Nanobody design against a viral metagenome tail protein

Target, a tail protein from a viral metagenome (possibly a single domain of it): MSIRVLLGGGAAAVAARWQEDEFTAMLAQTVFTLSFTPLDLDTVTVRVNGVLYDDVADWTVLATTLTWLDTPFALAAGDSVIARYIR

Starting nanobody (numbered sequentially along the chain, as is the target): EVQLVESGGGLVQAGGSLRLSCAASGSISSALAVGWYRQAPGKQRVVVASIKVGDRIKYSNSVKGRFTISRDNAKNTVYLQMNSLKPEDTAVYYCWLVTPSVEKYWGQGTQVTVSS

A model of the two together, with the target as the first chain:
């Protein structure tokens, strides 16, 4: 699904798109590199094994770096981490 | 190792305000996250507010519009201004910090009691 964003009259159209990055965690992994810098950090969602975790205390993103803060638990090897965001 | 010491708790009537402070023995400006959790008697700790890397501030839904988190990096101190307090805000409030190496630290806590 693509969302088109117009950047004003006369400029080339820039299409925003949903991105989904899927990772399989190594034991106690905390750092994951996103494929793109999110366009708006407030649209980022992070799921671990299908369960949504909050951006208050569970994870953070700066540029392309997603960091799992281990506040709820440390990741186990094989845990599914899915980041979904607009790029 | 980082030591965290909370202060500013107490007894307050519903609708009142308190300001919590958290003094850190190390730099808070380099932390991945600093913030506050609270734990009511017989309950698990729940998140209240955080300041994350990139100066991103986040609040739990239960405190948005009533609580304000801030920090003074020169004093290595994190604050929580709590306004419009309700009896359900009664808890021990803990300061917490996550280092760049994802090491987690918690303070001893400060009691906040809100009476009706």
């Amino acid at each position: 699904m693509s969302i088109r964003v117009l950047l004003g009259g006369g400029a080339a159209a820039v299409a925003a798109r949903w991105q989904e990055d899927e990772f399989t965690a190594m034991l106690a992994q905390t750092v994951f590199t996103l494929s793109f810098t999110p366009l708006d950090l407030d649209t980022v969602t992070v799921r671990v094994n299908g369960v949504l975790y909050d951006d208050v205390a569970d994870w953070t993103v700066l540029a392309t770096t997603l960091t799992w803060l281990d506040t709820p638990f440390a990741l186990a090897a094989g845990d599914s981490v899915i980041a979904r965001y607009i790029r | 190792e980082v030591q965290l010491v909370e202060s500013g708790g107490g007894l307050v009537q519903a609708g009142g305000s308190l300001r919590l402070s958290c003094a850190a023995s190390g730099s808070i400006s380099s932390a991945l996250a600093v913030g506050w959790y609270r734990q009511a008697p017989g309950k698990q700790r729940v998140v209240v507010a955080s300041i994350k890397v990139g100066d991103r501030i986040k609040y739990s839904n239960s405190v948005k519009g009533r609580f304000t988190i801030s920090r003074d990096n020169a004093k290595n101190t994190v604050y929580l201004q709590m306004n419009s307090l309700k009896p359900e805000d009664t808890a021990v409030y803990y300061c917490w910090l996550v280092t760049p190496s994802v090491e987690k630290y918690w303070g001893q806590g400060t009691q906040v009691t809100v009476s009706s």

Nothing was tested at the bench; all structures and effects on binding were predicted by a model.

Round 1. The mutation evaluated was R56N, and the resulting nanobody was predicted to bind about as tightly as the baseline, the starting design, which was kept. In CDR2, R56 had rested against target L41 and formed a salt bridge with target D42, both helical residues. Asparagine kept the L41 contact and lost the bridge, suggesting that this charge pair was dispensable.

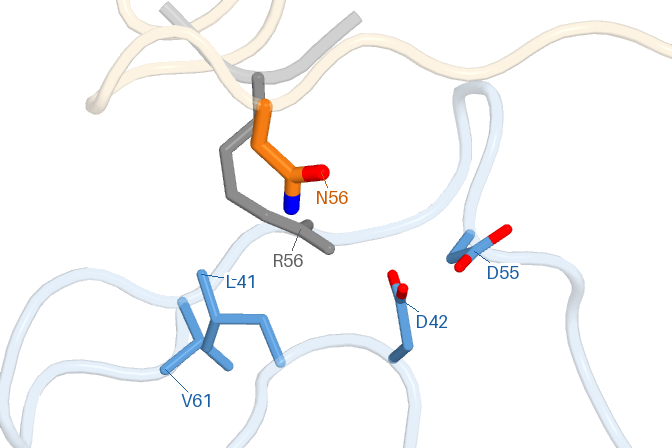
R56N near target L41, D42, D55 and V61, with the old side chain in gray, the new one in orange and target residues in blue. Each close-up shows one of several predicted models, with close polar atoms joined by dashes; only those that persist from model to model count as bonds in the text.

Round 2. The S50Y mutant was expected to bind far less avidly than the baseline and was dropped. S50, in CDR2, had touched target loop residue V56 and hydrogen-bonded to its backbone. The model could not place the mutant with confidence; a broad, rigid ring may not have fitted so close to the loop.

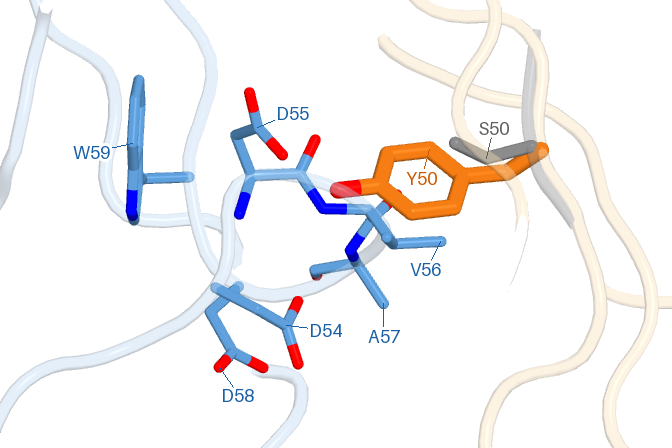
S50Y laid onto the earlier design's pose, with target residues D54 through W59.

Round 3. Given R56K, the model expected diminished binding, so arginine stayed. Lysine retained the positive charge that had paired with target D42, yet gave no reliable binding pose. Since neutral asparagine had been tolerated, charge alone did not seem to be what this position needed.

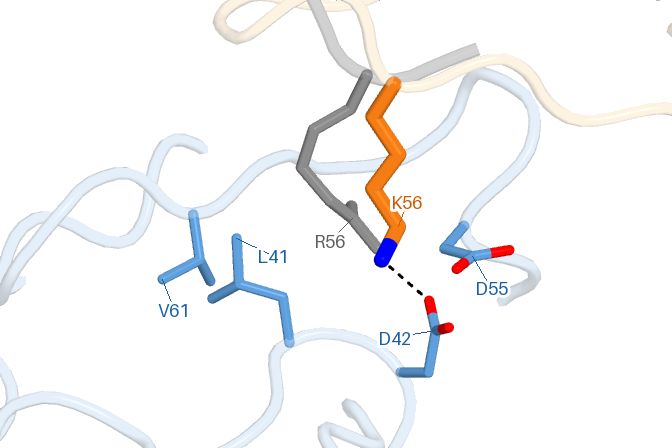
R56K beside target L41, D42, D55 and V61.

Round 4. Introduced into CDR2, K52D was a predicted setback and was discarded. K52 had hydrogen-bonded to the backbones of target D55 and W59 and leaned on T60. The mutant's placement was uncertain, but aspartate is short, cannot donate those bonds and would probably be repelled by target D55.

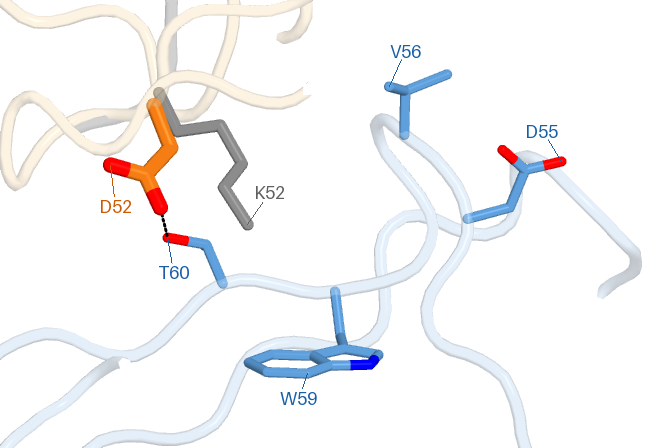
K52D with target D55, V56, W59 and T60.

Round 5. R56A was evaluated next, giving a predicted looser binder than the baseline, and was not kept. No dependable pose emerged. Alanine may have been too short to reach target L41, which both arginine and asparagine touched, although reach would not explain the lysine result.

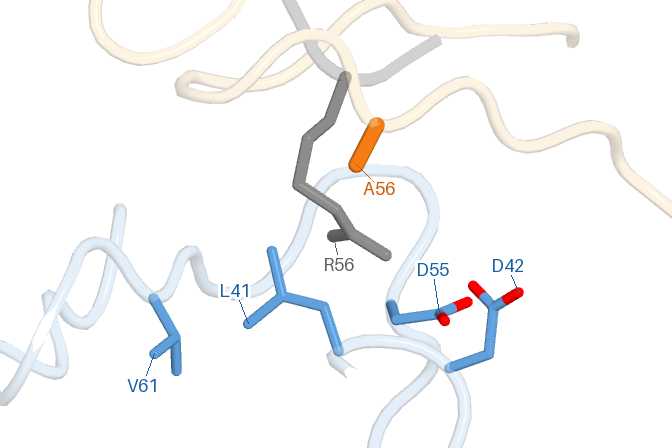
R56A near target L41, D42, D55 and V61.

Round 6. The V53R mutant was predicted to bind much less avidly, and the baseline stood. V53, in CDR2, had sat against target strand residues T60 and L62. Arginine left the docking unresolved, plausibly because a long, charged side chain suited that partly hydrophobic surface poorly.

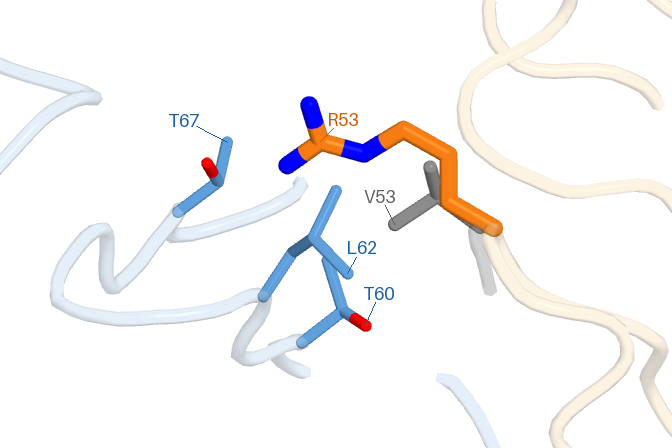
V53R overlaid on the earlier design's pose, with target T60, L62 and T67.

Round 7. With W96M, the model expected greatly diminished binding, and the mutation was set aside. W96, in CDR3, had lain against target loop residue A57, and the mutant had no trustworthy pose. Methionine is also hydrophobic, so the loss may have reflected the removal of a flat, rigid ring.

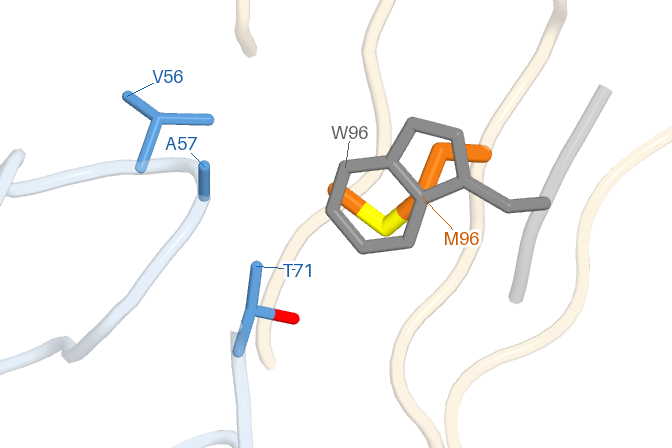
W96M with target V56, A57 and T71.

Round 8. In CDR3, K104R was a roughly neutral change for predicted binding, so lysine was retained. K104 had touched target loop residue D70; arginine did the same and added a salt bridge to it. The extra pairing brought no clear gain, perhaps because charged groups give up favorable hydration when they pair.

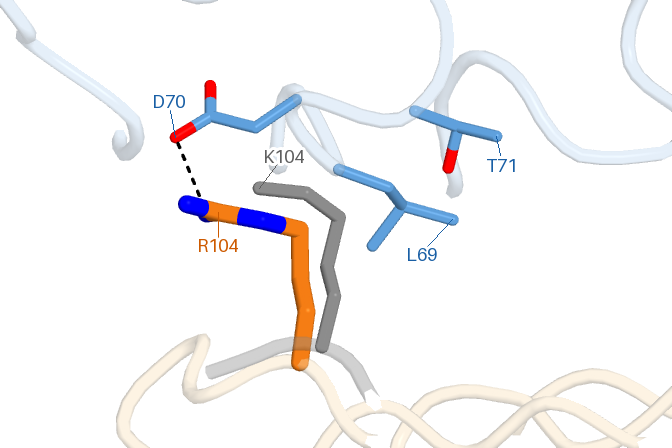
K104R beside target L69, D70 and T71.

Round 9. The mutation tested was A33I, and the result was a tighter predicted binder, which became the baseline. A33, in CDR1, had only grazed target L69. Isoleucine reached both L69 and A57, probably filling spare room between two target loops with nonpolar surface.

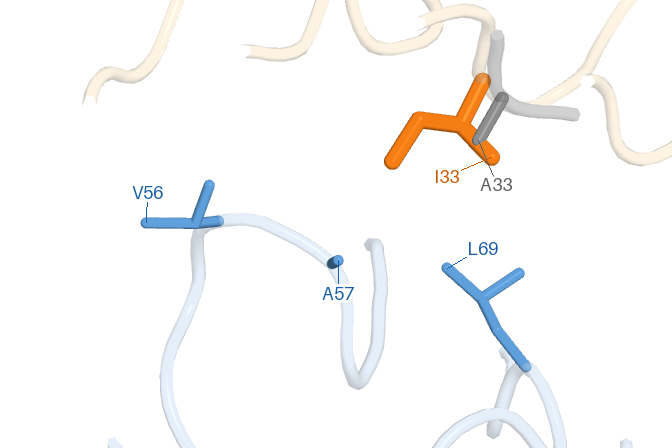
A33I with target V56, A57 and L69.

Round 10. The K104D mutant was expected to bind far less avidly than the new baseline and was rejected. In that baseline, K104 hydrogen-bonded to the backbone of target D70. Aspartate yielded no convincing pose, consistent with losing the donor and putting a negative charge next to an acidic residue.

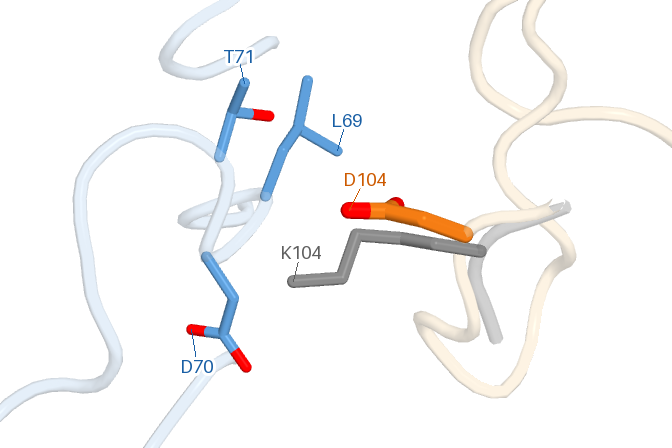
K104D laid onto the earlier design's pose, with target L69, D70 and T71.

Round 11. Given K104L, the model anticipated diminished binding, and lysine again stayed. Leucine could not make the hydrogen bond to the target D70 backbone and only brushed that residue. The series suggested that a positive side chain suited this spot best, a hydrophobic one less well and an acidic one least.

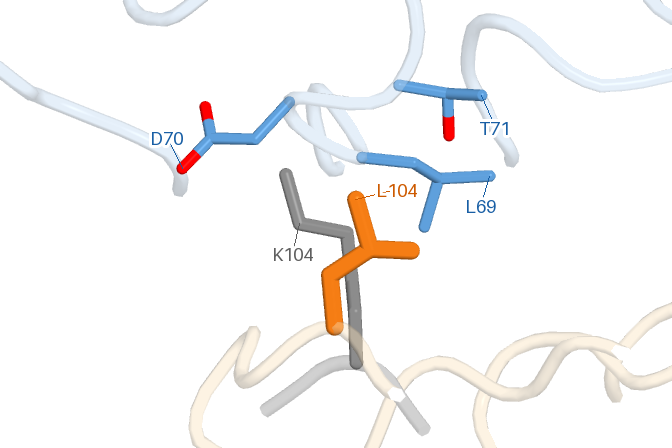
K104L near target L69, D70 and T71.

Round 12. Introduced into the baseline, S50R was a large predicted setback and was not adopted. It removed the serine hydroxyl next to the target V56 backbone, and the complex could not be modelled confidently. A bulky, charged tip was probably hard to bury against the valine, despite the neighboring target D55.

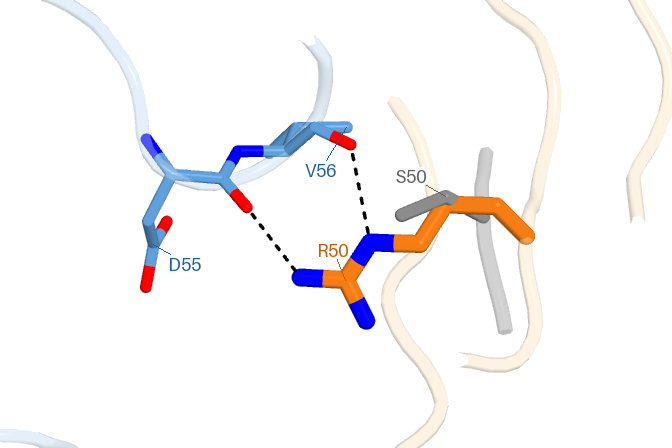
S50R with target D55 and V56.

Round 13. W96F was evaluated, and the resulting nanobody was modelled as a tighter binder, taking over as the baseline. Phenylalanine kept tryptophan's contact with target A57, while binder V102 gained one with target D70. The smaller ring may have let CDR3 settle closer while preserving the aromatic face that methionine lacked.

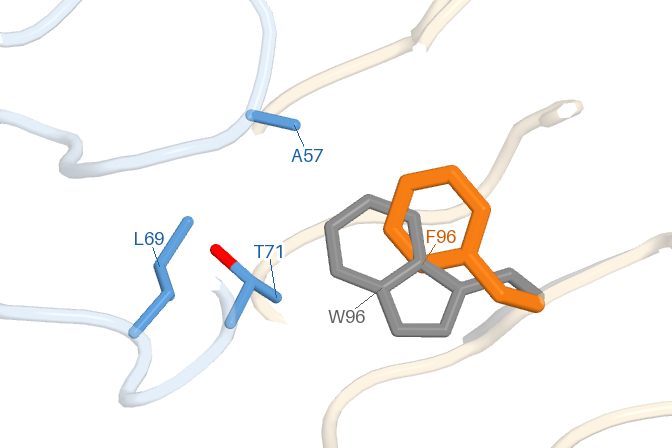
W96F beside target A57, L69 and T71.

Round 14. The S50R mutant, now carrying both I33 and F96, was predicted to bind far less avidly than the baseline and was dropped. Serine had still been touching target V56 and bonding to its backbone, and arginine again left the pose in doubt. The change at position 96 had apparently not made the site more accepting of arginine.

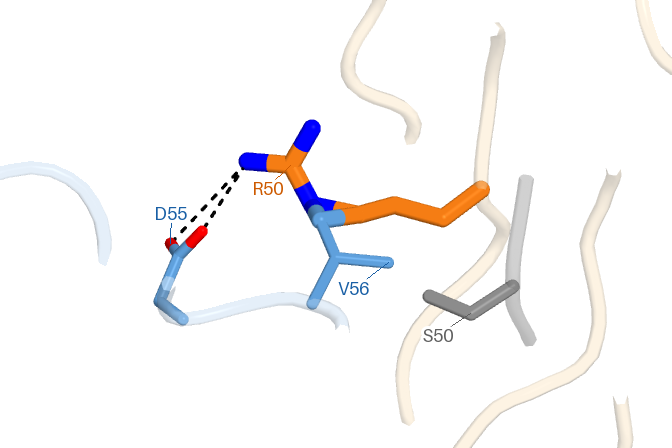
S50R near target D55 and V56.

Round 15. With G54F, the model expected sharply diminished binding, so glycine was kept. G54, in CDR2, had made no consistent target contact. Phenylalanine reached target L62, and binder Y37, V98 and V102 picked up target T71, L69 and T67, respectively. However, binder L32 and V102 lost target L69, and binder V53 lost target T60. The ring, or the loss of glycine's backbone freedom, seemed to have shifted the nanobody into a poorer fit.

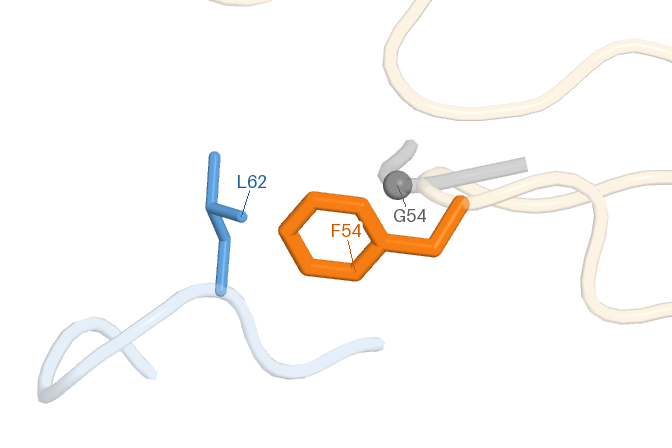
G54F with target L62.

Round 16. Introduced into CDR2, S50M was a large improvement for predicted binding and set a new baseline. Methionine gave up serine's hydrogen bond to the target V56 backbone but lay against both V56 and A57. Binder K52 gained a contact with target V56, and binder F96 one with target T71. Meanwhile, binder framework residue V47 lost target A57, and binder K104 lost its hydrogen bond to the target D70 backbone. A flexible, unbranched, nonpolar side chain probably fitted this hydrophobic patch where tyrosine's ring and arginine's charge could not.

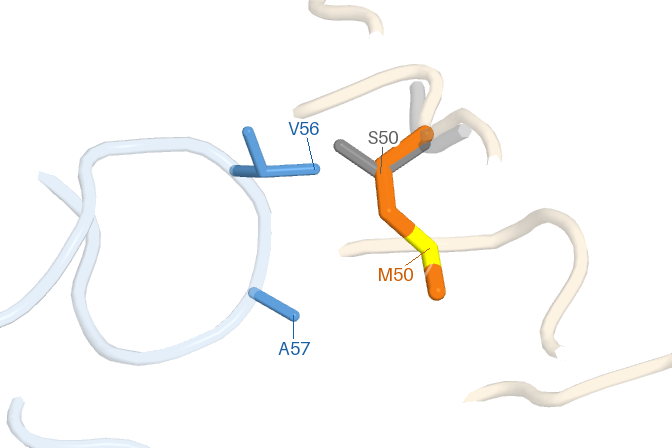
S50M beside target V56 and A57.

Round 17. The mutation evaluated was F96A, which gave a looser predicted binder and was not carried forward. F96 had by now been resting on target T71, whereas alanine had no lasting target contact. Binder K104 recovered its hydrogen bond to the target D70 backbone, but binder K52 no longer packed against target D55. The regained bond apparently did not make up for the missing ring.

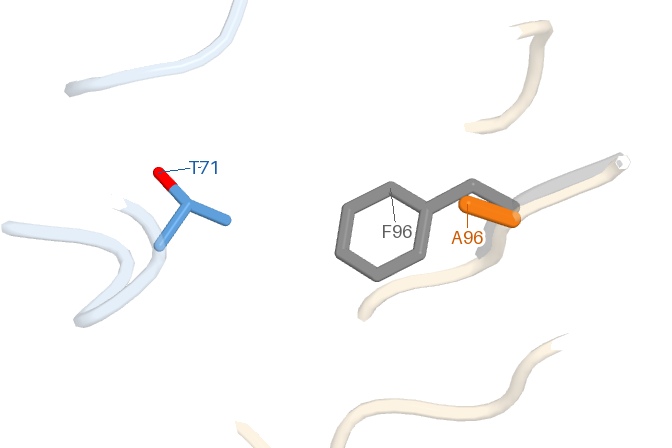
F96A with target T71.

The best design was that of round 16, combining A33I, S50M and W96F. It was predicted to bind far better than the starting nanobody, with a confidently modelled interface.

Final sequence: EVQLVESGGGLVQAGGSLRLSCAASGSISSALIVGWYRQAPGKQRVVVAMIKVGDRIKYSNSVKGRFTISRDNAKNTVYLQMNSLKPEDTAVYYCFLVTPSVEKYWGQGTQVTVSS

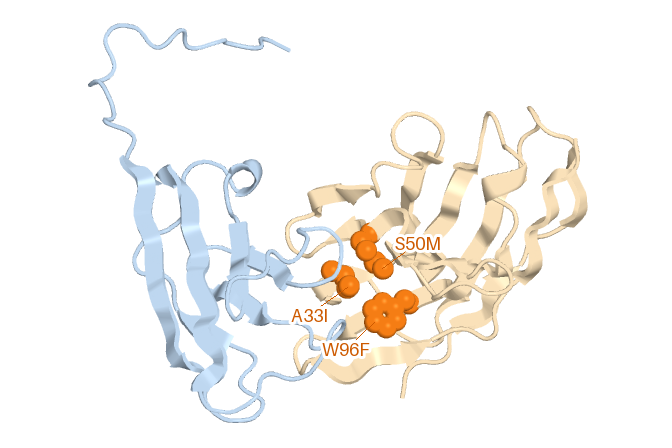
The whole final complex, with the target in pale blue, the binder in pale orange and the side chains that differ from the start as orange spheres.

Overall, the predictions favored well-fitted nonpolar side chains against the target loops bearing V56, A57, L69 and T71. On the binder, that meant methionine at 50 against V56 and A57, isoleucine at 33 against A57 and L69, and an aromatic ring at 96, preferably phenylalanine. Binder V53 covered target T60 and L62. Binder L32, V47 and V102 added further packing but were never varied.

Around this patch, the predictions favored basic or hydrogen-bonding residues facing the target's aspartates. In the final model, binder K52 bonded to the backbones of target D55 and W59 and formed a salt bridge with D55. Binder R56 and the untested K58 each paired with target D42 and D55. In the starting design, asparagine served about as well as arginine at 56, and arginine about as well as lysine at 104, opposite target D70.

The predictions disfavored aspartate at binder positions 52 and 104, arginine at 50 and 53, and large rings at 50 and 54. They also went against methionine or alanine at 96, leucine at 104, and lysine or alanine at 56. The modelled gains all came from adjusting nonpolar fit, while an added salt bridge made little difference.